# Reading a Nanobody Interface, Side Chain by Side Chain

Our target is a PepSY domain-containing protein from Paenibacillus.

Target sequence: MEKQAKISKEKSNALALEQVKGTVNQTELEDENGAIVYSVEITNNKKEVTEVKVDAVTGKIVKVEKADASDSDSNQAEDTETADE

Starting nanobody sequence: QVQLVESGGGLVQPGGSLRLSCAASGSISMTISSGWYRQAPGKQRELVAHINVVDSTNYADSVKGRFTISRDNAKNTVYLQMNSLKPEDTAVYYCNEEYMDYNSRTGTWTLGDDSWGQGTQVTVSS

Here is the predicted structure of the unmutated complex.
């Protein structure tokens, strides 16, 4: 991946905290469909966890997603394992 | 702690220009964003202009094309250039900055308290 991040991890935390109030627990640089994003995990005062995805080149907020909804599917099965014919 | 001091307000004729300054001093935390708000008598305080850490700006519809927010990080100063002023721009203008704090014990960043200036009066009248 040769795209260079233009904003720092600290700036991505600032941009995410502007969007979602709380404490930043973790920030990771990710490749998301060919775009470089920071995934900023924020926990609010109600212990709710939100992920804020910040474009690492532009600083735009790409996505805001509540993390606990995605964690509820711990048994995700594959759609097709084998087809009987 | 951070102290914000506004300057540059005053009386100006319709169609005139003013430049407001907001100088930050004291113990500087990591800034998240800076903005200008205004409050006319009997009205709620409203956002005028906002700038974030990557210089992305946002303006109230009523001032778009006439006002420009900018920042000089070397001087810790935020500006509001106000052109084509109208009587409805009459208000007390406040600068605001939001900060984040690092907790070295936990290794985490937290949204900190924001700071407000005391305000500067802008009056547009013939």
């Amino acid at each position: 991946m040769e795209k260079q991040a233009k904003i720092s991890k600290e700036k991505s935390n600032a941009l995410a905290l502007e969007q979602v109030k709380g404490t930043v627990n973790q920030t990771e640089l990710e490749d998301e469909n060919g775009a470089i994003v920071y995934s900023v995990e924020i926990t609010n005062n109600k212990k709710e966890v939100t992920e804020v995805k910040v474009d690492a080149v532009t600083g735009k907020i790409v996505k805001v997603e509540k993390a606990d909804a995605s964690d509820s599917d711990s048994n995700q099965a594959e759609d097709t394992e084998t087809a009987d014919e | 702690q951070v102290q914000l001091v506004e300057s540059g307000g005053g009386l100006v004729q319709p169609g005139g220009s003013l430049r407001l300054s907001c100088a930050a001093s004291g113990s500087i935390s990591m800034t998240i964003s800076s903005g200008w708000y205004r409050q006319a008598p009997g009205k709620q305080r409203e956002l005028v202009a906002h700038i974030n850490v990557v210089d992305s700006t946002n303006y109230a519809d009523s001032v778009k094309g006439r006002f420009t927010i900018s920042r000089d990080n070397a001087k810790n100063t935020v500006y509001l250039q106000m052109n084509s002023l109208k009587p409805e721009d009459t208000a007390v203008y406040y600068c605001n900055e939001e900060y984040m704090d690092y907790n070295s014990r936990t290794g985490t960043w937290t949204l900190g308290d924001d700071s407000w200036g005391q305000g500067t009066q802008v009056t547009v009248s013939s």

All the structures and binding outcomes here are computed predictions rather than measurements.

## Around the target's helix

Let's begin with N52T+T108S, numbering each chain sequentially rather than by an antibody scheme. For binding to the target, this pair is predicted to be detrimental. In the starting binder, N52 in CDR2 rests on the target's helix at L15, and T108 in CDR3 rests on a target strand at T23. The mutant cannot be placed on the target with confidence, so we can't say which contact suffers. The starting design remains the running best.

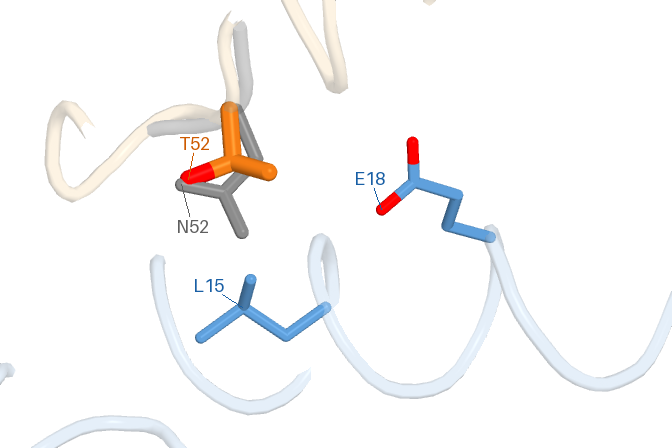
N52T beside target L15 and E18, with the old side chain in gray, the new one in orange and the target's residues in blue. Each close-up shows one of several predicted models, with close polar atoms joined by dashes; the description keeps to bonds found in a majority of the models.

After V53I+M100L, we expect a large loss in affinity relative to the running best. Both original side chains lie against the helix: V53 in CDR2 on target K11, A14 and L15, and M100 in CDR3 on target N13, A14 and L17. No reliable pose emerges for the mutant. Isoleucine adds bulk and leucine branches a flexible chain, and either might spoil a close fit.

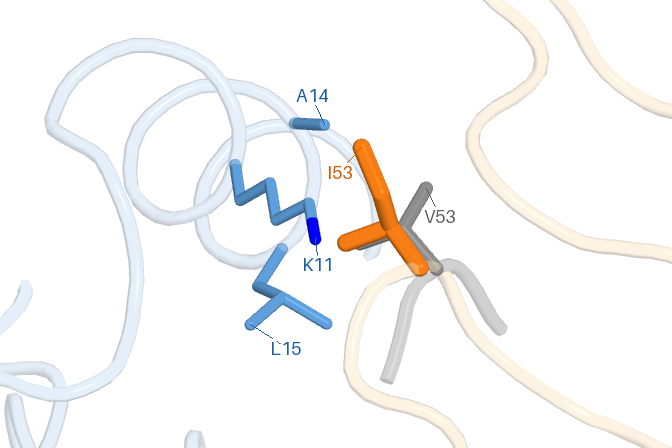
V53I with target K11, A14 and L15.

Now take V53W alone. This mutant is predicted to bind far more loosely, and its placement is again uncertain. Where a compact valine fits against target K11, A14 and L15, there is probably no room for tryptophan's double ring.

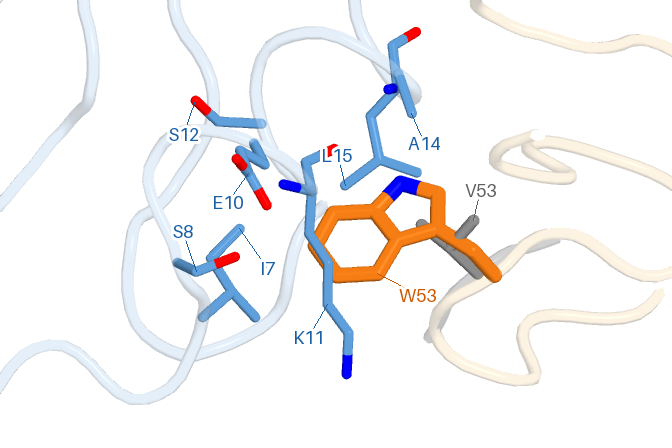
V53W laid onto the earlier design's pose, near target residues including K11, A14 and L15.

In CDR1, I32L is strongly detrimental to predicted binding. The binder's I32 sits against target A14 and E18, and with leucine we get no dependable pose. These side chains have the same atoms and differ in where they branch, so I infer that this spot on the helix is sensitive to shape.

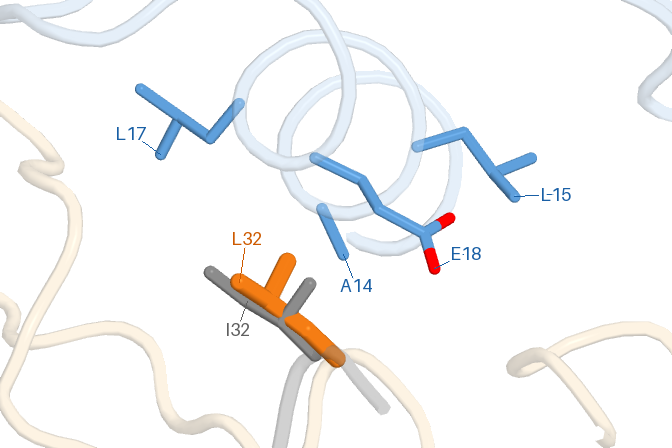
I32L with target A14, L15, L17 and E18.

After M30Y, also in CDR1, the binder is expected to gain affinity. Methionine only grazes target E10, whereas tyrosine lies against both E10 and A14, so the broad ring plausibly covers helix surface that was going unused. Elsewhere, binder E98 picks up a salt bridge with target K21. We carry M30Y forward as the running best.

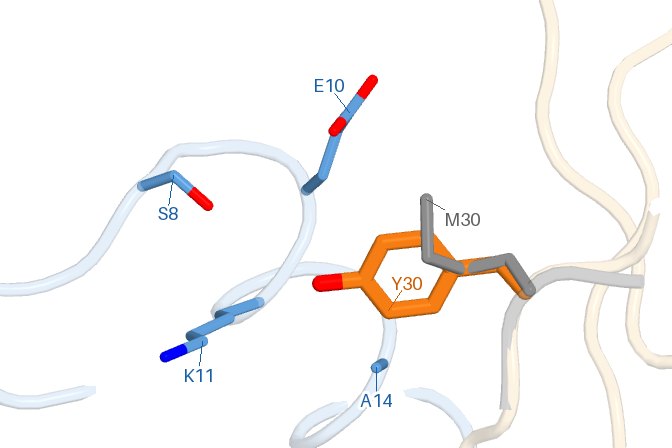
M30Y with target S8, E10, K11 and A14.

What about Y30L? The leucine mutant is modelled as binding more loosely than the running best. It gives up the ring's contacts with target E10 and A14 and finds no lasting replacement, while binder L111 slips off target L17. Being hydrophobic is apparently not enough at position 30, and we keep the tyrosine.

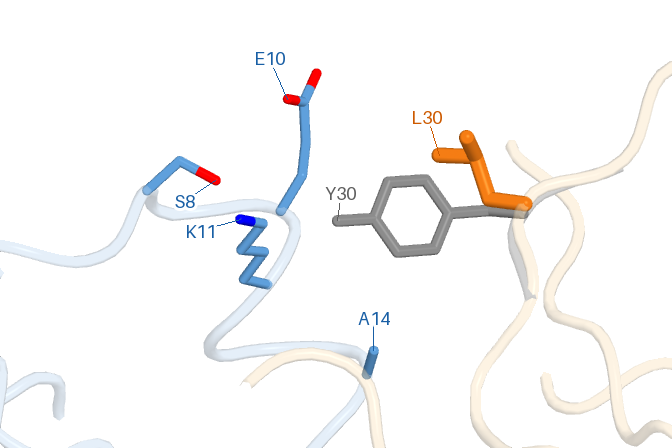
Y30L with target S8, E10, K11 and A14.

## From the helix to the loop and strand

Over in CDR3, L111P is predicted to be about neutral for binding. Leucine touches target L17 and K21, and its backbone hydrogen-bonds to that of G22 in the target's loop. Proline, which has no backbone NH, keeps only L17. Next door, binder T110 trades its hydrogen bond to target T23 for simple packing. The contacts don't explain why these losses cost so little, though proline's rigidity might compensate. Leucine stays.

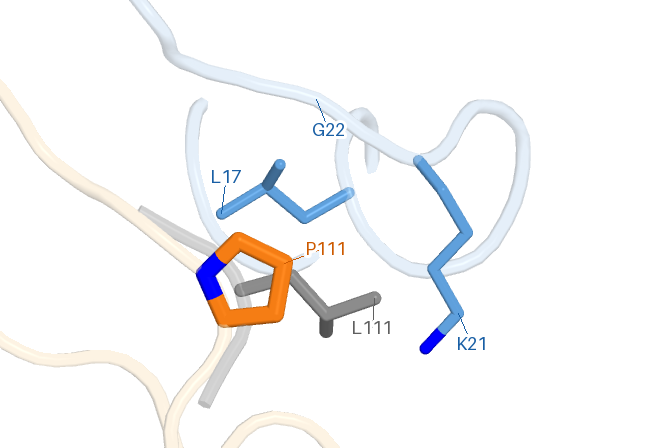
L111P with target L17, K21 and G22.

After Y30P+V54T, computed affinity falls far below the running best. Proline still reaches target E10 but loses A14, while threonine keeps valine's contact with target L15, now with a more polar side chain. In CDR3, W109 leaves target E10 and L111 leaves target L17, although T110 gains a hydrogen bond to the target's G22 backbone. Losing the ring is a reasonable suspect, but we can't separate the two substitutions.

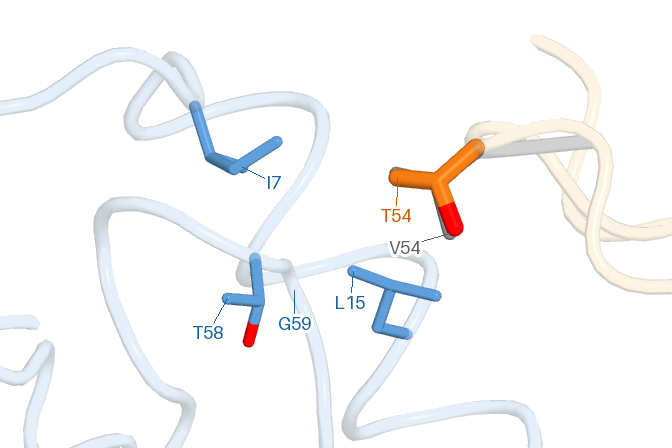
V54T with target I7, L15, T58 and G59.

The mutant containing W109Q+T110Q is predicted to bind more loosely. Position 109 keeps its backbone pairing with V24 in the target's strand, but exchanges packing on target E10 for a hydrogen bond to N13. Position 110 goes the other way, from hydrogen-bonding with target T23 to just resting on it. Binder L111 also loses target L17. Perhaps these flexible glutamines hold the loop less firmly in place.

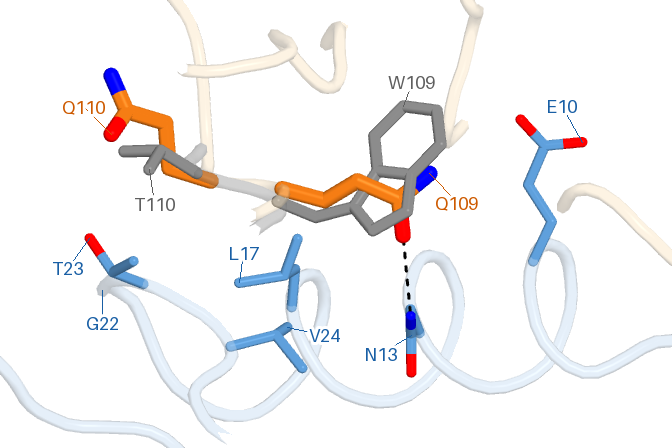
W109Q+T110Q with target E10, N13, L17, G22, T23 and V24.

Next comes a charge reversal in CDR3, E98K, and the prediction is that it benefits binding. Notice that we give up the salt bridge to target K21, and the lysine only brushes target E18. Meanwhile, binder S33 gains a hydrogen bond to E18. That bond may help, and a positive charge may suit this acidic target generally, though both are inferences. E98K joins M30Y in the running best.

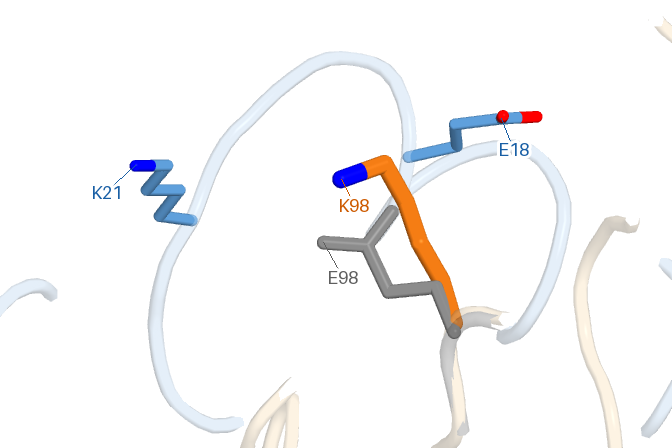
E98K with target E18 and K21.

After L111F, we expect roughly the same affinity as the running best. Phenylalanine does what leucine does, lying against target L17 and K21 and keeping the backbone bond to G22. Binder I32, which by now also touches target L17, loses that contact. The larger ring seems to be tolerated without adding anything, so we don't adopt it.

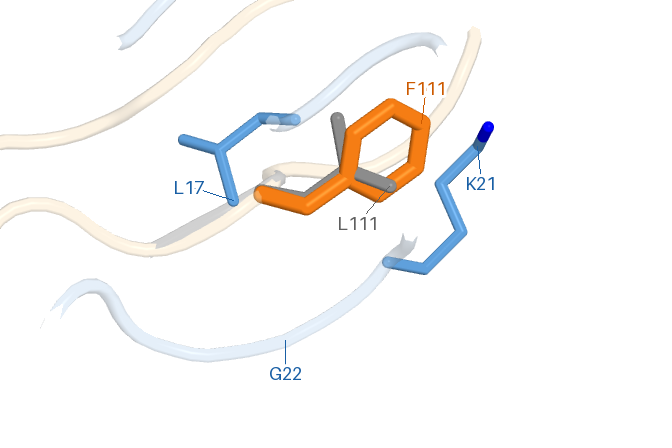
L111F with target L17, K21 and G22.

## Target E18 and its neighbours

With N52L+K98R, the binder is predicted to hold the target far more loosely. Yet the local contacts look attractive: leucine keeps target L15 and adds E18, and arginine turns lysine's glancing touch on E18 into a salt bridge. The losses are elsewhere, as binder V53 leaves target A14 and binder W109 leaves target E10. Crowding around E18 may shift the whole binder, so always look beyond the residue you change.

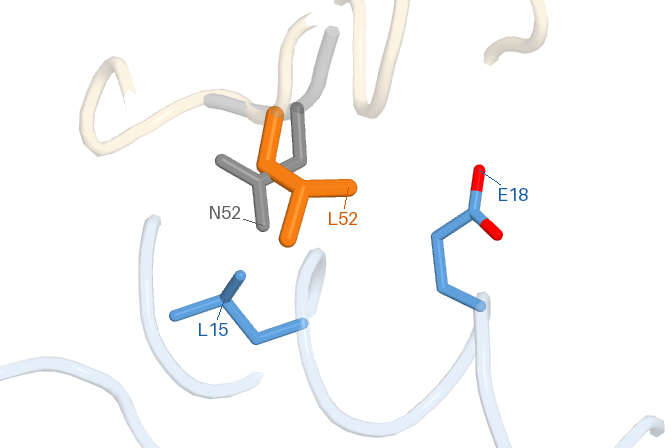
N52L with target L15 and E18.

Back in CDR1, I32F is predicted to be highly detrimental. In the running best, isoleucine nestles against target A14, L17 and E18, and the phenylalanine mutant has no trustworthy pose. Together with I32L, this suggests a site that needs isoleucine's particular shape, with its branch close to the backbone.

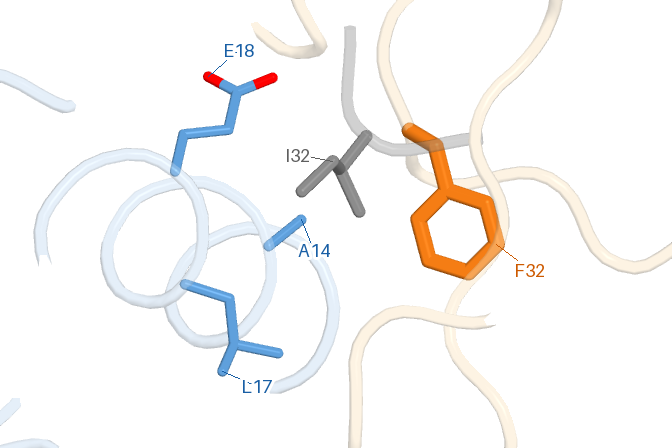
I32F with target A14, L17 and E18.

After S33N+T108S, the binder shows a loss in modelled affinity. Asparagine keeps serine's hydrogen bond to target E18 and also presses against it, but binder H50 loses its own bond to that glutamate. At 108, threonine's contact with target T23 becomes a faint touch on T23 and V24. Binder T110 gains a bond to the target's G22 backbone, and binder L111 loses target L17. Either substitution could be responsible.

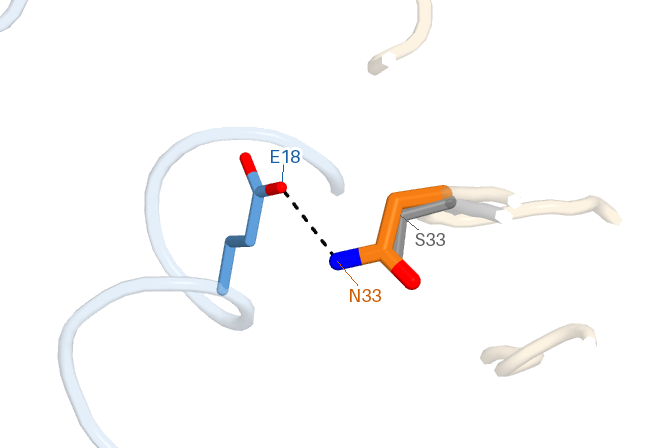
S33N with target E18.

The mutant containing S33N+V53Q is also predicted to bind more loosely. Glutamine keeps target K11 but gives up valine's contacts with A14 and L15. Again N33 bonds to and presses on target E18, binder H50 lets go of it, and binder L111 loses target L17. There are gains: binder N52 hydrogen-bonds to E18, and binder Y30 bonds to the target's K11 backbone and regains A14. The recurring loss at H50 suggests that N33 competes with it for the glutamate, though S33N is never tested alone.

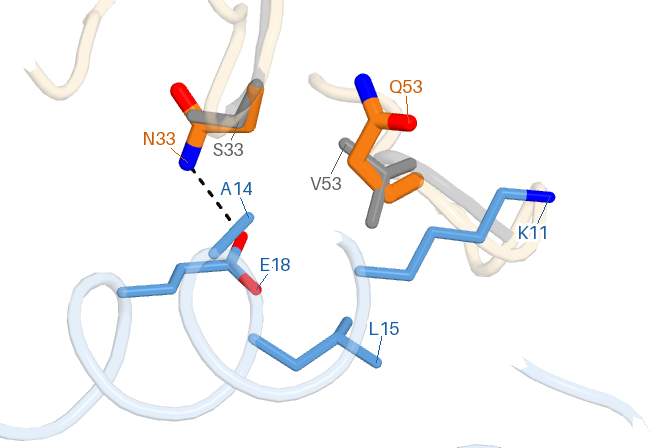
S33N+V53Q with target K11, A14, L15 and E18.

## The CDRs along the helix and loop

For predicted binding, K98P+L111I is strongly detrimental. Proline removes the charge at 98 and its light contact with target E18. Isoleucine keeps target K21 and the backbone bond to G22 but loses L17, and binder V54 comes off target L15. Proline might distort the base of CDR3, but the isoleucine may share the blame.

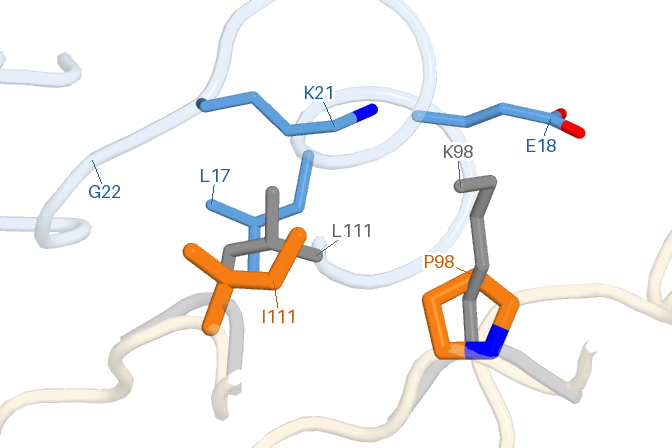
K98P+L111I with target L17, E18, K21 and G22.

After Y30H+N52L, we expect a large drop in affinity. In the running best, Y30 lies on target E10 and N52 on target L15, and the mutant's position is too uncertain to read new contacts. Both mutants containing N52L fare very poorly, which casts suspicion on that leucine, although each has a second substitution.

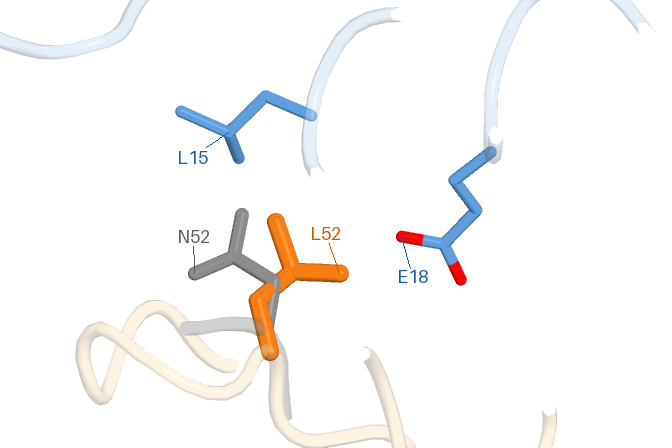
N52L laid onto the earlier design's pose, with target L15 and E18.

The mutant containing T110S+L111N is predicted to bind more tightly. Asparagine preserves leucine's contacts with target L17 and K21 and the backbone pairing with G22, and it adds hydrogen bonds to the backbones of L17 and G22. Serine rests on target T23 without threonine's hydrogen bond, while binder I32 loses target L17 and binder W109 loses target E10. An amide plausibly suits the backbone groups left available where a helix gives way to a loop, but the credit belongs to the pair. Both enter the running best.

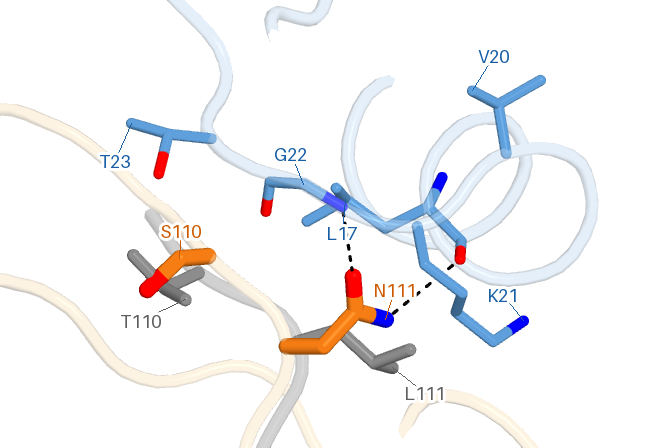
T110S+L111N, with the old binder laid onto the new pose, near target L17, V20, K21, G22 and T23.

Now consider M100Y, which comes out as detrimental to computed binding. Tyrosine keeps methionine's contacts with target A14 and L17 but swaps N13 for E10. Binder I32 regains target L17, while binder V53 loses target A14. A rigid ring may fit this shared patch less well than a flexible chain, and we keep methionine.

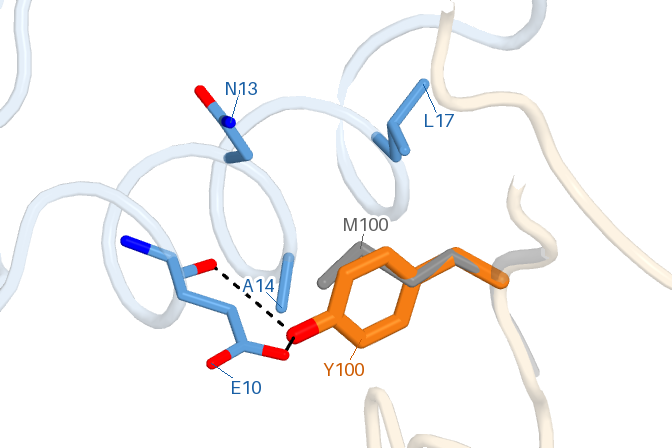
M100Y with target E10, N13, A14 and L17.

## The interface as a whole

Our best design overall is M30Y+E98K+T110S+L111N. It is predicted to bind far better than the start, and its interface is modelled with confidence.

Final sequence: QVQLVESGGGLVQPGGSLRLSCAASGSISYTISSGWYRQAPGKQRELVAHINVVDSTNYADSVKGRFTISRDNAKNTVYLQMNSLKPEDTAVYYCNEKYMDYNSRTGTWSNGDDSWGQGTQVTVSS

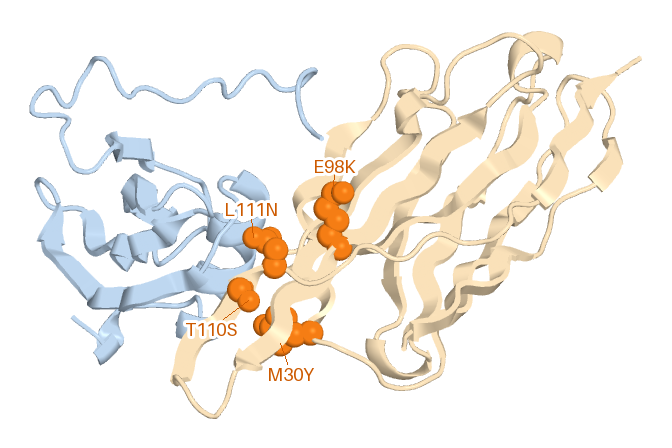
The final complex, with the target in pale blue, the binder in pale orange and the side chains that differ from the start as orange spheres.

So what does this target want? On its helix, around A14, L15 and L17, the predictions favor closely fitted hydrophobic side chains, supplied by binder I32, V53, V54 and M100, with N52 alongside. Single substitutions argue against leucine at 32 and against the aromatic rings tried at 32, 53 and 100. At binder position 30, beside target E10, they favor tyrosine over methionine or leucine.

Around target E18, the predictions favor hydrogen bonds from a small S33 and from H50, with lysine preferred to glutamate at binder position 98. Be wary of asparagine at 33, leucine at 52, and arginine or proline at 98, remembering that this evidence comes from paired substitutions.

Along the target's loop and strand, the favored design pairs backbones, binder W109 with target V24 and binder N111 with target G22, while T108 and S110 rest on target T23. Position 111 tolerates several shapes, but extra hydrophobic bulk brings no predicted gain. Here the predictions favor a small serine at 110 together with an amide at 111 that can reach the target's backbone.